Q: The target is the type 1 pili tip component from Pseudomonadota, possibly a single domain of it.

Target sequence: MRIAELIQRWSREGHARTDVRAYTVHLPLRDAARIEALHVMYPGRSDSQLMADLIRAALDELEVAMPYVPGNRVIAEDDYGDPIYEDLGPTPQFYSLSHEILRKLATAPLEK

Starting minibinder sequence: SDEELERRMAALNEAAKAAVKAGDDDELEELIDQFWDVADRVKDPEIKRLVIQLIALYARKLVKMRLEKQ

Here is the predicted structure of the unmutated complex.
Amino acid sequence: MRIAELIQRWSREGHARTDVRAYTVHLPLRDAARIEALHVMYPGRSDSQLMADLIRAALDELEVAMPYVPGNRVIAEDDYGDPIYEDLGPTPQFYSLSHEILRKLATAPLEK
Amino acid sequence: SDEELERRMAALNEAAKAAVKAGDDDELEELIDQFWDVADRVKDPEIKRLVIQLIALYARKLVKMRLEKQ
């Protein structure tokens, strides 16, 4: 394969802004060293793939760790007929903002 | 109409409870997407708030289910 053709493939194939967004981060050296150690241990995954997997796992843990703050309003009943109260904590806002931002990211053209 | 959307919300809630009981995280994810469709269409802000509350409830359960399967 000619270099010019390869460069064109990388440009075309790397243009996945409809379903990904790039971030630049500056990591403490200890954190960076742990990521590099994982890359040595699992060479089939890039540093970028390892970081994306770790960030997803951390976001999942964050979502579970968000406090449920029960209000006075009943929103539903469980299987036993007991009331489920409105959550006045951060969870409803987090999911609502995440949904709205995702729609904007998914519909935003990179050009035109 | 908002009345049709409210009936759809009630049906989705029953299906979501069943998916949680069955441990069917893929079905629960699909149902959450359908809850969002209701939330995006409903005009009454109080019904919208209720749907978002149900989404928050089931989205948290979905994450917990998937973490427990790891």
């Amino acid at each position: 394969m000619r270099i010019a053709e390869l460069i064109q493939r990388w440009s075309r194939e790397g243009h996945a802004r409809t379903d990904v967004r790039a971030y630049t981060v500056h990591l403490p050296l200890r954190d960076a060293a742990r990521i590099e150690a994982l890359h040595v241990m699992y060479p089939g995954r890039s540093d970028s793939q390892l970081m994306a997997d770790l960030i997803r796992a951390a976001l999942d843990e964050l979502e579970v760790a968000m406090p449920y703050v029960p209000g006075n309003r009943v929103i539903a009943e469980d299987d036993y007929g007991d009331p489920i109260y409105e959550d006045l904590g951060p969870t409803p806002q987090f999911y609502s903002l995440s949904h709205e931002i995702l729609r904007k990211l998914a519909t935003a053209p990179l050009e035109k | 109409s908002d009345e049709e959307l409210e009936r759809r919300m009630a049906a989705l809630n029953e299906a979501a409870k069943a998916a949680v009981k069955a441990g069917d995280d893929d079905e629960l994810e699909e149902l959450i997407d359908q809850f969002w469709d209701v939330a995006d269409r409903v005009k009454d802000p109080e019904i919208k708030r209720l749907v978002i509350q149900l989404i928050a409830l089931y989205a948290r359960k979905l994450v917990k289910m998937r973490l427990e399967k790891q």

A: Every structure and every statement about binding here comes from computation, with no experimental measurement behind it.

Q: What does R49F, in the binder's third helix, do?

A: Its predicted effect is neutral. R49 sits near the target's R73, putting positive charges close together. Phenylalanine removes that pairing and rests against the target's R73 and E86, but this apparently tidier contact brings no clear gain. The starting design remains the baseline.

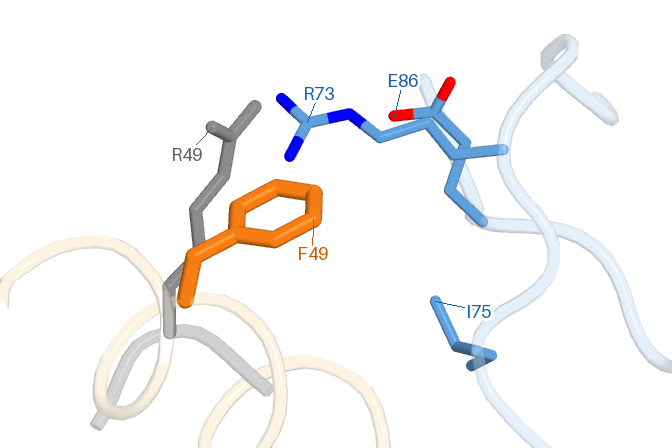
R49F beside target R73, I75 and E86, with the old side chain in gray, the new one in orange and target residues in blue. In every panel, a dashed line is a polar contact in that particular model; some don't hold up in repeat predictions, and the text doesn't count them.

Q: How does Q53E, a turn further along that helix, compare?

A: This variant is predicted to bind worse. Q53 lies against the target's I75, E86 and D87 and hydrogen-bonds to the D87 backbone. Glutamate keeps that bond and trades packing on D87 for P92, but it also places a negative charge beside E86. Since the side chains are nearly the same shape, the added charge is the likely problem. Q53 stays.

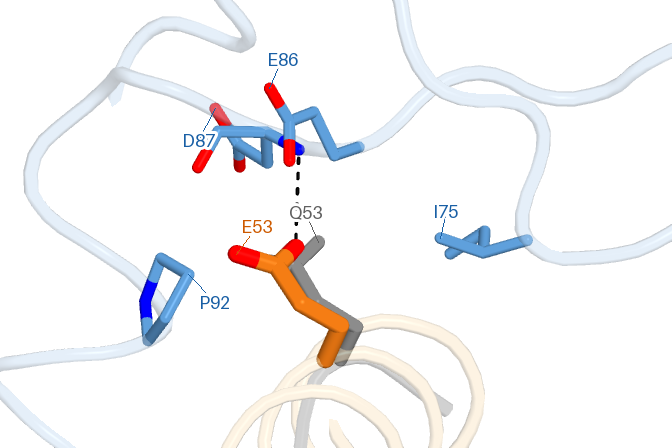
Q53E with target residues I75, E86, D87 and P92.

Q: What happens with W36S in the second helix?

A: The substitution is predicted to impair binding. The broad tryptophan ring covers Y95, S96 and H99 on a target helix, whereas serine reaches only H99. The binder's R60 picks up a contact with the target's Y68, but that probably cannot make up for the lost coverage. The baseline keeps W36.

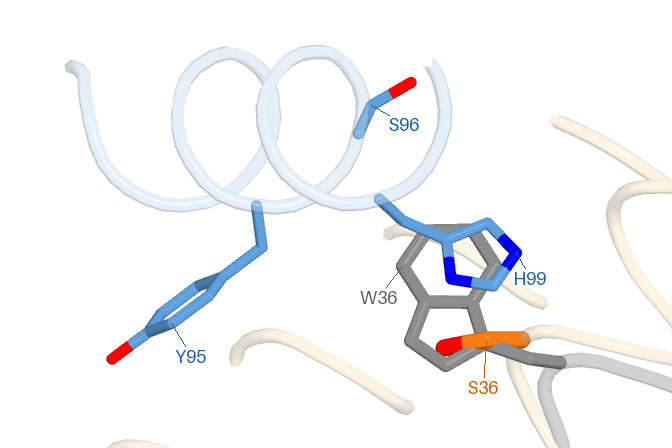
W36S against target residues Y95, S96 and H99.

Q: And R49K, which keeps the positive charge?

A: It is predicted to bind about as well as the baseline. Where arginine sits close to the like charge of the target's R73, lysine forms a salt bridge with the target's E86. An exposed salt bridge often gains little over contact with water, which may apply here. It is not carried forward.

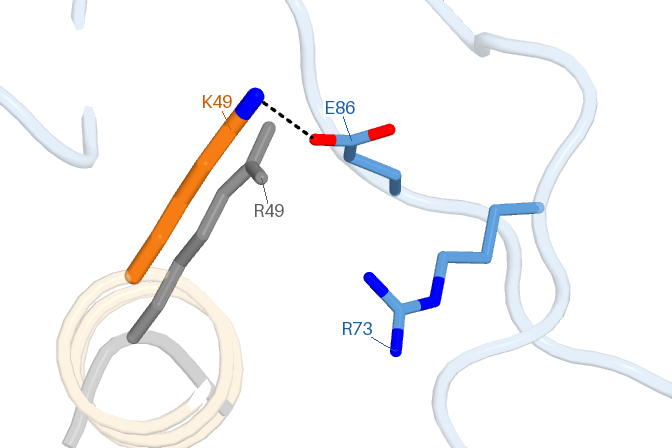
R49K with target residues R73 and E86.

Q: What comes of shortening the glutamine with Q53N?

A: The predicted effect is negligible. Asparagine gives up packing against the target's I75 and D87, yet it still touches E86 and hydrogen-bonds to the D87 backbone. A shorter neutral amide seems sufficient, so the lost packing may matter little. The baseline is unchanged.

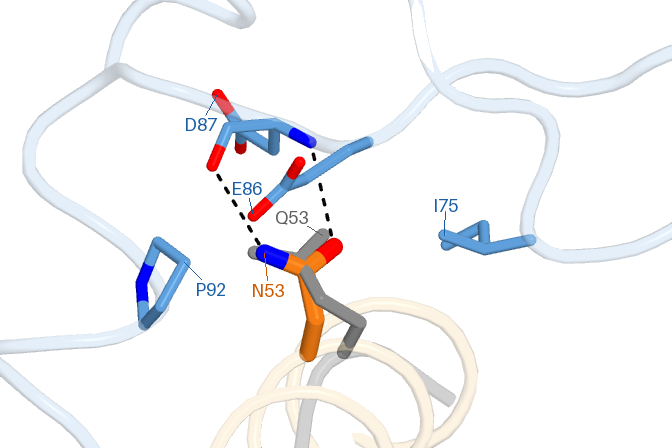
Q53N among target residues I75, E86, D87 and P92.

Q: What about the charge reversal E46K, early in the third helix?

A: Binding is expected to stay much the same. E46 forms a salt bridge with the target's R73, while lysine has no lasting contact with the target. That suggests the bridge contributes little, perhaps because these flexible side chains are just as well accommodated by water. E46 is retained.

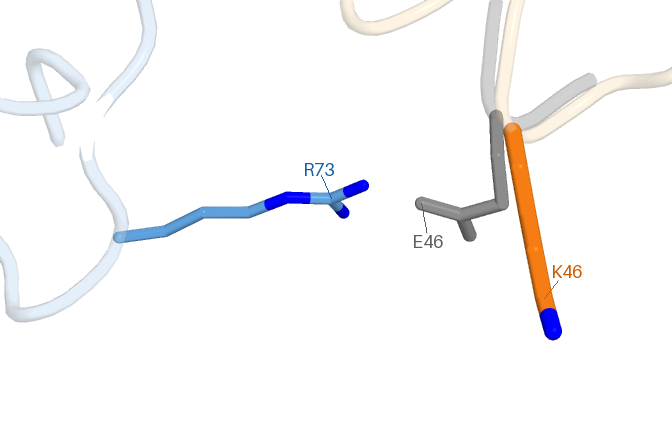
E46K near target residue R73.

Q: How does Q53K fare?

A: It underperforms in silico and is set aside. Lysine keeps the hydrogen bond to the target's D87 backbone, touches P92 and forms a salt bridge with E86, while losing glutamine's packing on I75 and D87. Asparagine loses that packing too, without a penalty. With both glutamate and lysine faring worse, the site seems to prefer a neutral side chain, possibly because a charge must shed water to fit there.

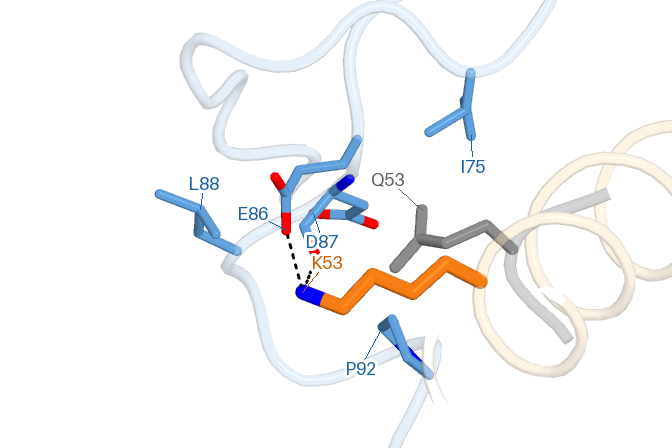
Q53K with target residues I75, E86, D87, L88 and P92.

Q: Does the much larger side chain of A59Y, in the third helix, change anything?

A: It makes little difference in silico. Both alanine and tyrosine lie against the target's Y95. Further along, the binder's L67 gains a contact with target V64, and its Q70 with target R2. There appears to be room for a ring but no reward for it, so A59 stays.

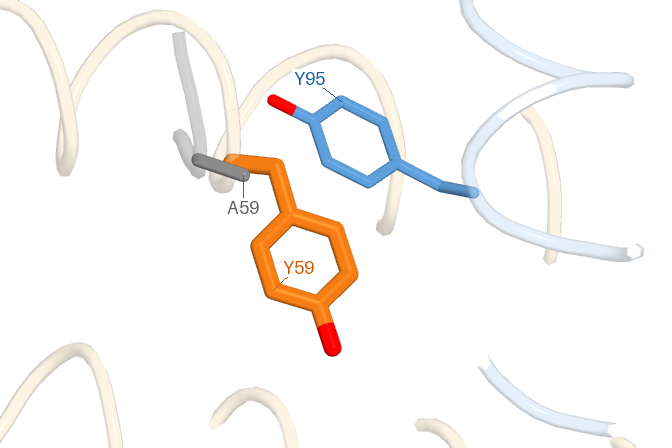
A59Y beside target residue Y95.

Q: What is the result of trimming a leucine in that helix with L50A?

A: The variant is predicted to bind about equally well. L50 touches I75 on a target strand, and alanine is too short to maintain the contact. This small hydrophobic patch therefore looks dispensable. The starting design is still the baseline.

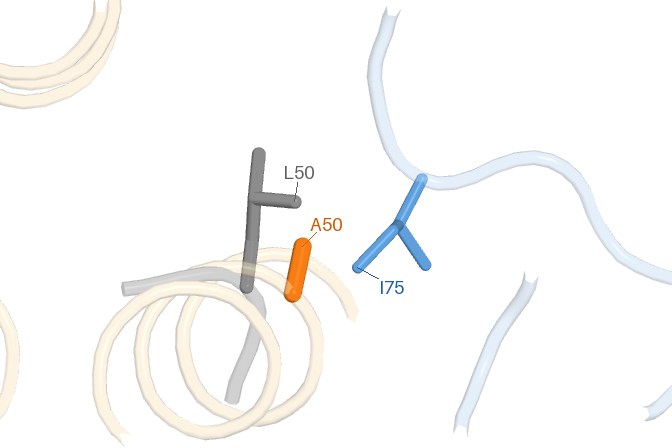
L50A near target residue I75.

Q: What does R60K, also in the third helix, do?

A: It is predicted to improve binding, and it becomes the baseline. The binder's R60 hydrogen-bonds to the target's M66 backbone and to T91, packs against T91, and forms a salt bridge with D87. Lysine keeps all of this except the salt bridge. The contacts alone do not explain the gain, though the slimmer side chain may fit more easily between M66 and T91.

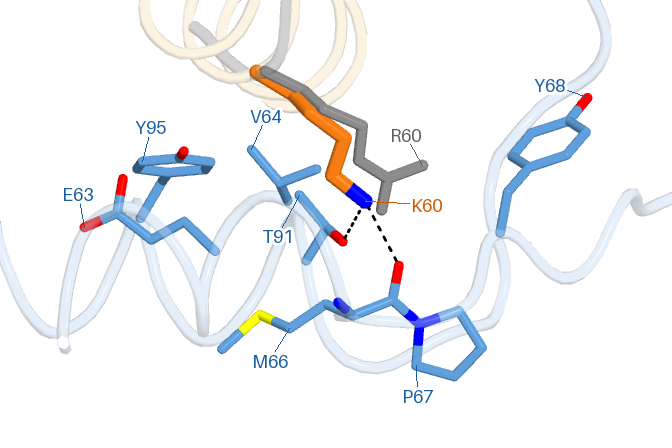
R60K among target residues E63, V64, M66, P67, Y68, T91 and Y95.

Q: On that baseline, how does V63W, a turn further on, come out?

A: It is expected to be a much weaker binder. The binder's V63 nestles against D60 and V64 on a target helix, while tryptophan touches only V64. The binder's K64 also loses target V64, as its I52 gains P92 and S96 and its A56 gains Y95. These scattered changes suggest that the ring is too bulky and shifts how the whole helix sits. V63 is kept.

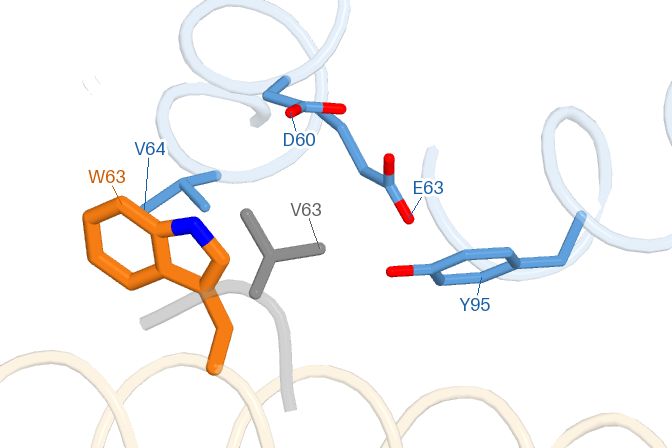
V63W with target residues D60, E63, V64 and Y95.

Q: And the same large side chain in L50W?

A: No real change in binding is predicted. Tryptophan preserves leucine's contact with the target's I75 and adds a hydrogen bond to its backbone. Since neither shrinking nor enlarging this residue matters much, it probably lies at a forgiving edge of the interface. The baseline keeps L50.

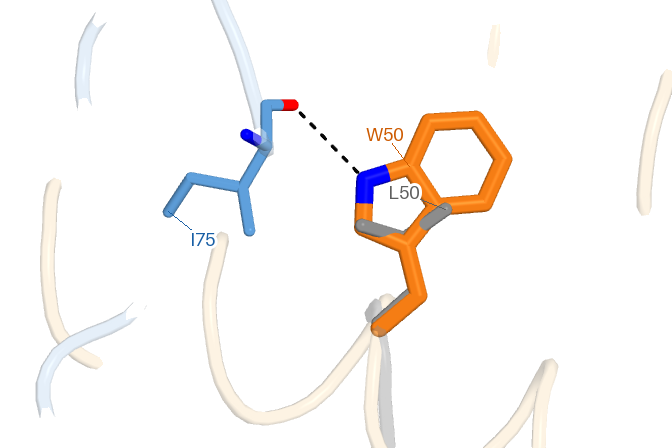
L50W beside target residue I75.

Q: What about L67D, near the binder's C-terminus?

A: The predicted effect is negative. L67 rests on the target's M1 and R2, and aspartate keeps only R2, while the binder's I52 gains contacts with target P92 and S96. A plausible cause is that a hydrophobic side chain gives way to a negative charge near the target's acidic D60 and E61. The substitution is dropped.

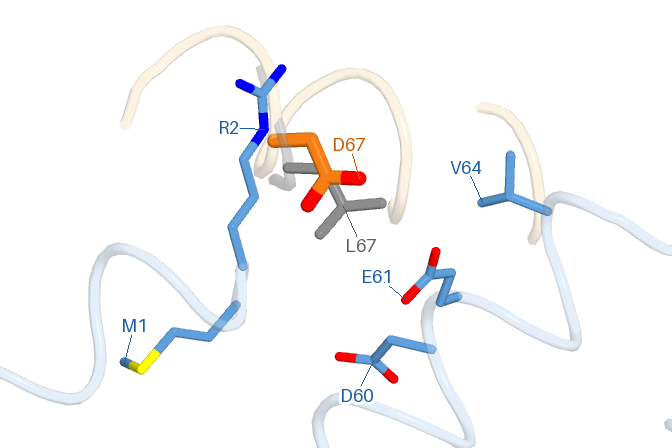
L67D with target residues M1, R2, D60, E61 and V64.

Q: Next door, what does E68L do?

A: Predicted binding is essentially unchanged. Glutamate only grazes the target's R2, and the same is true of leucine. The position seems too peripheral for its charge or hydrophobicity to count, and the binder keeps E68.

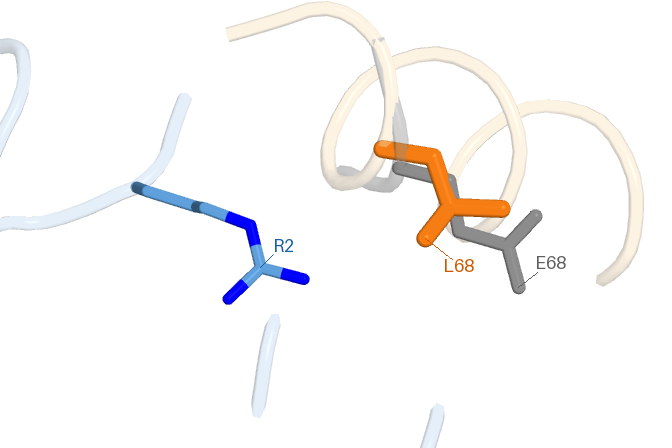
E68L near target residue R2.

Q: How does R49Y compare with the baseline?

A: It outperforms the baseline in silico and takes its place, with R60K retained. In the R60K design, R49 forms a salt bridge with the target's E86 but still sits near the positive R73. Tyrosine instead lies against R73 and hydrogen-bonds to E86. Phenylalanine offers the ring alone and lysine the polar contact alone, neither with a gain, so combining them may be what helps. Those variants lack R60K, however, so the comparison is imperfect.

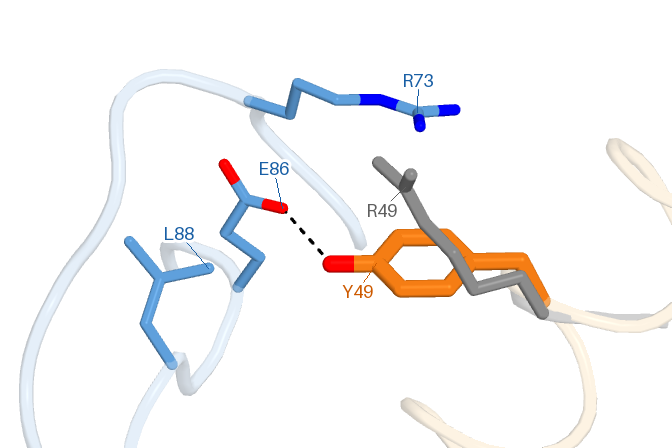
R49Y with target residues R73, E86 and L88.

Q: What follows from L67I?

A: The variant is expected to bind about as strongly as the baseline. Leucine packs against the target's M1 and R2, with a backbone hydrogen bond to R2, whereas isoleucine gives these up and touches target D60. Taken with the aspartate result, this suggests that hydrophobic character matters more here than the exact partner. L67 stays.

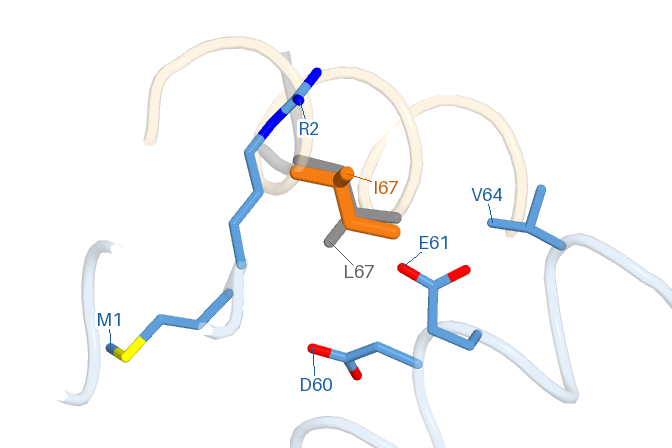
L67I among target residues M1, R2, D60, E61 and V64.

Q: What about making a third-helix position polar with L54N?

A: Its predicted effect is close to nil. L54 only brushes the target's I75 and A76. Asparagine forms a hydrogen bond to the I75 backbone, while the binder's L50 loses its contact with I75. The changes may offset each other, or both may be minor. The substitution is not adopted.

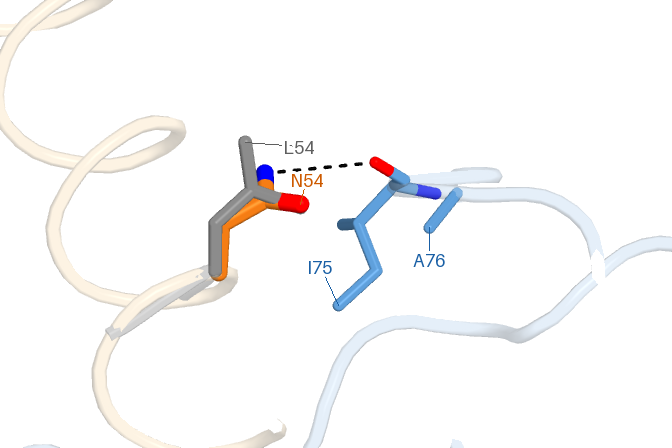
L54N beside target residues I75 and A76.

Q: How does V63T fare?

A: It performs on a par with the baseline in silico. Threonine resembles valine in size and branching, keeps the packing against the target's D60 and V64, and adds a hydrogen bond to target E63. The binder's K60 also gains a backbone hydrogen bond with target Y95. Set beside tryptophan, this suggests that size matters more than polarity at this spot. V63 remains.

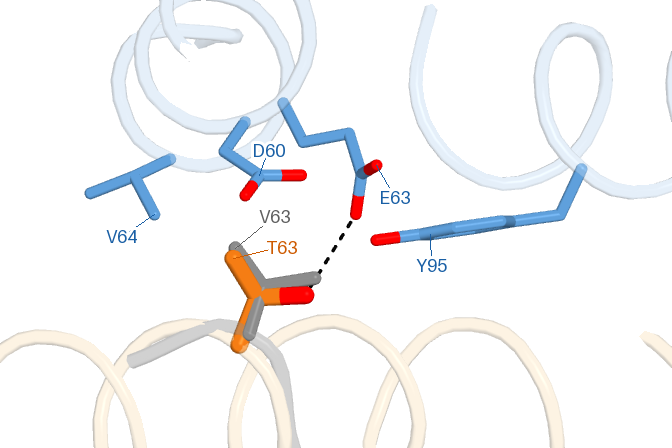
V63T with target residues D60, E63, V64 and Y95.

Q: Which design is best overall?

A: The one carrying R60K and R49Y. It is predicted to bind far better than the starting design, and its interface is modelled with confidence.

Final sequence: SDEELERRMAALNEAAKAAVKAGDDDELEELIDQFWDVADRVKDPEIKYLVIQLIALYAKKLVKMRLEKQ

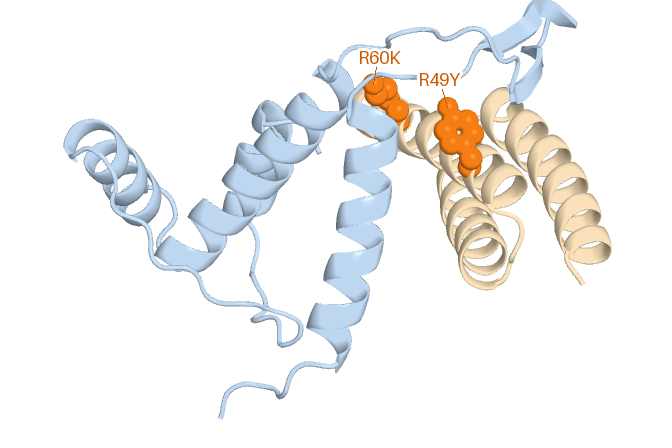
The final complex, with the target in pale blue, the binder in pale orange and the side chains that differ from the start as orange spheres.

Q: So what does this target want from a binder?

A: The predictions favor a helix running from the target's R73 and E86, past T91, to V64 and the N-terminus, supported by a neighboring helix. On that neighbor, binder position 36 favors a large side chain such as tryptophan over target Y95, S96 and H99. Nearby, the binder's D40 pairs with target H99 and R103, though its importance is untested, as is that of the binder's A56, L57 and K64.

Along the main helix, the predictions favor tyrosine at 49, lying on target R73 and bonding to E86, and a neutral amide at 53 to meet the target's D87 backbone. Position 60 does better with lysine than arginine, reaching the target's M66 backbone and T91. Position 63 suits a small branched residue, valine or threonine, and 67 a hydrophobic one, leucine or isoleucine. Binder positions 46, 50, 54, 59 and 68 tolerate the substitutions tried, without benefit.

The changes to avoid are a charge of either sign at 53, a small residue at 36, an acid at 67 and, above all, bulk at 63. An added salt bridge or hydrogen bond does not by itself bring a predicted gain, and a side chain that fits its site seems to count for more.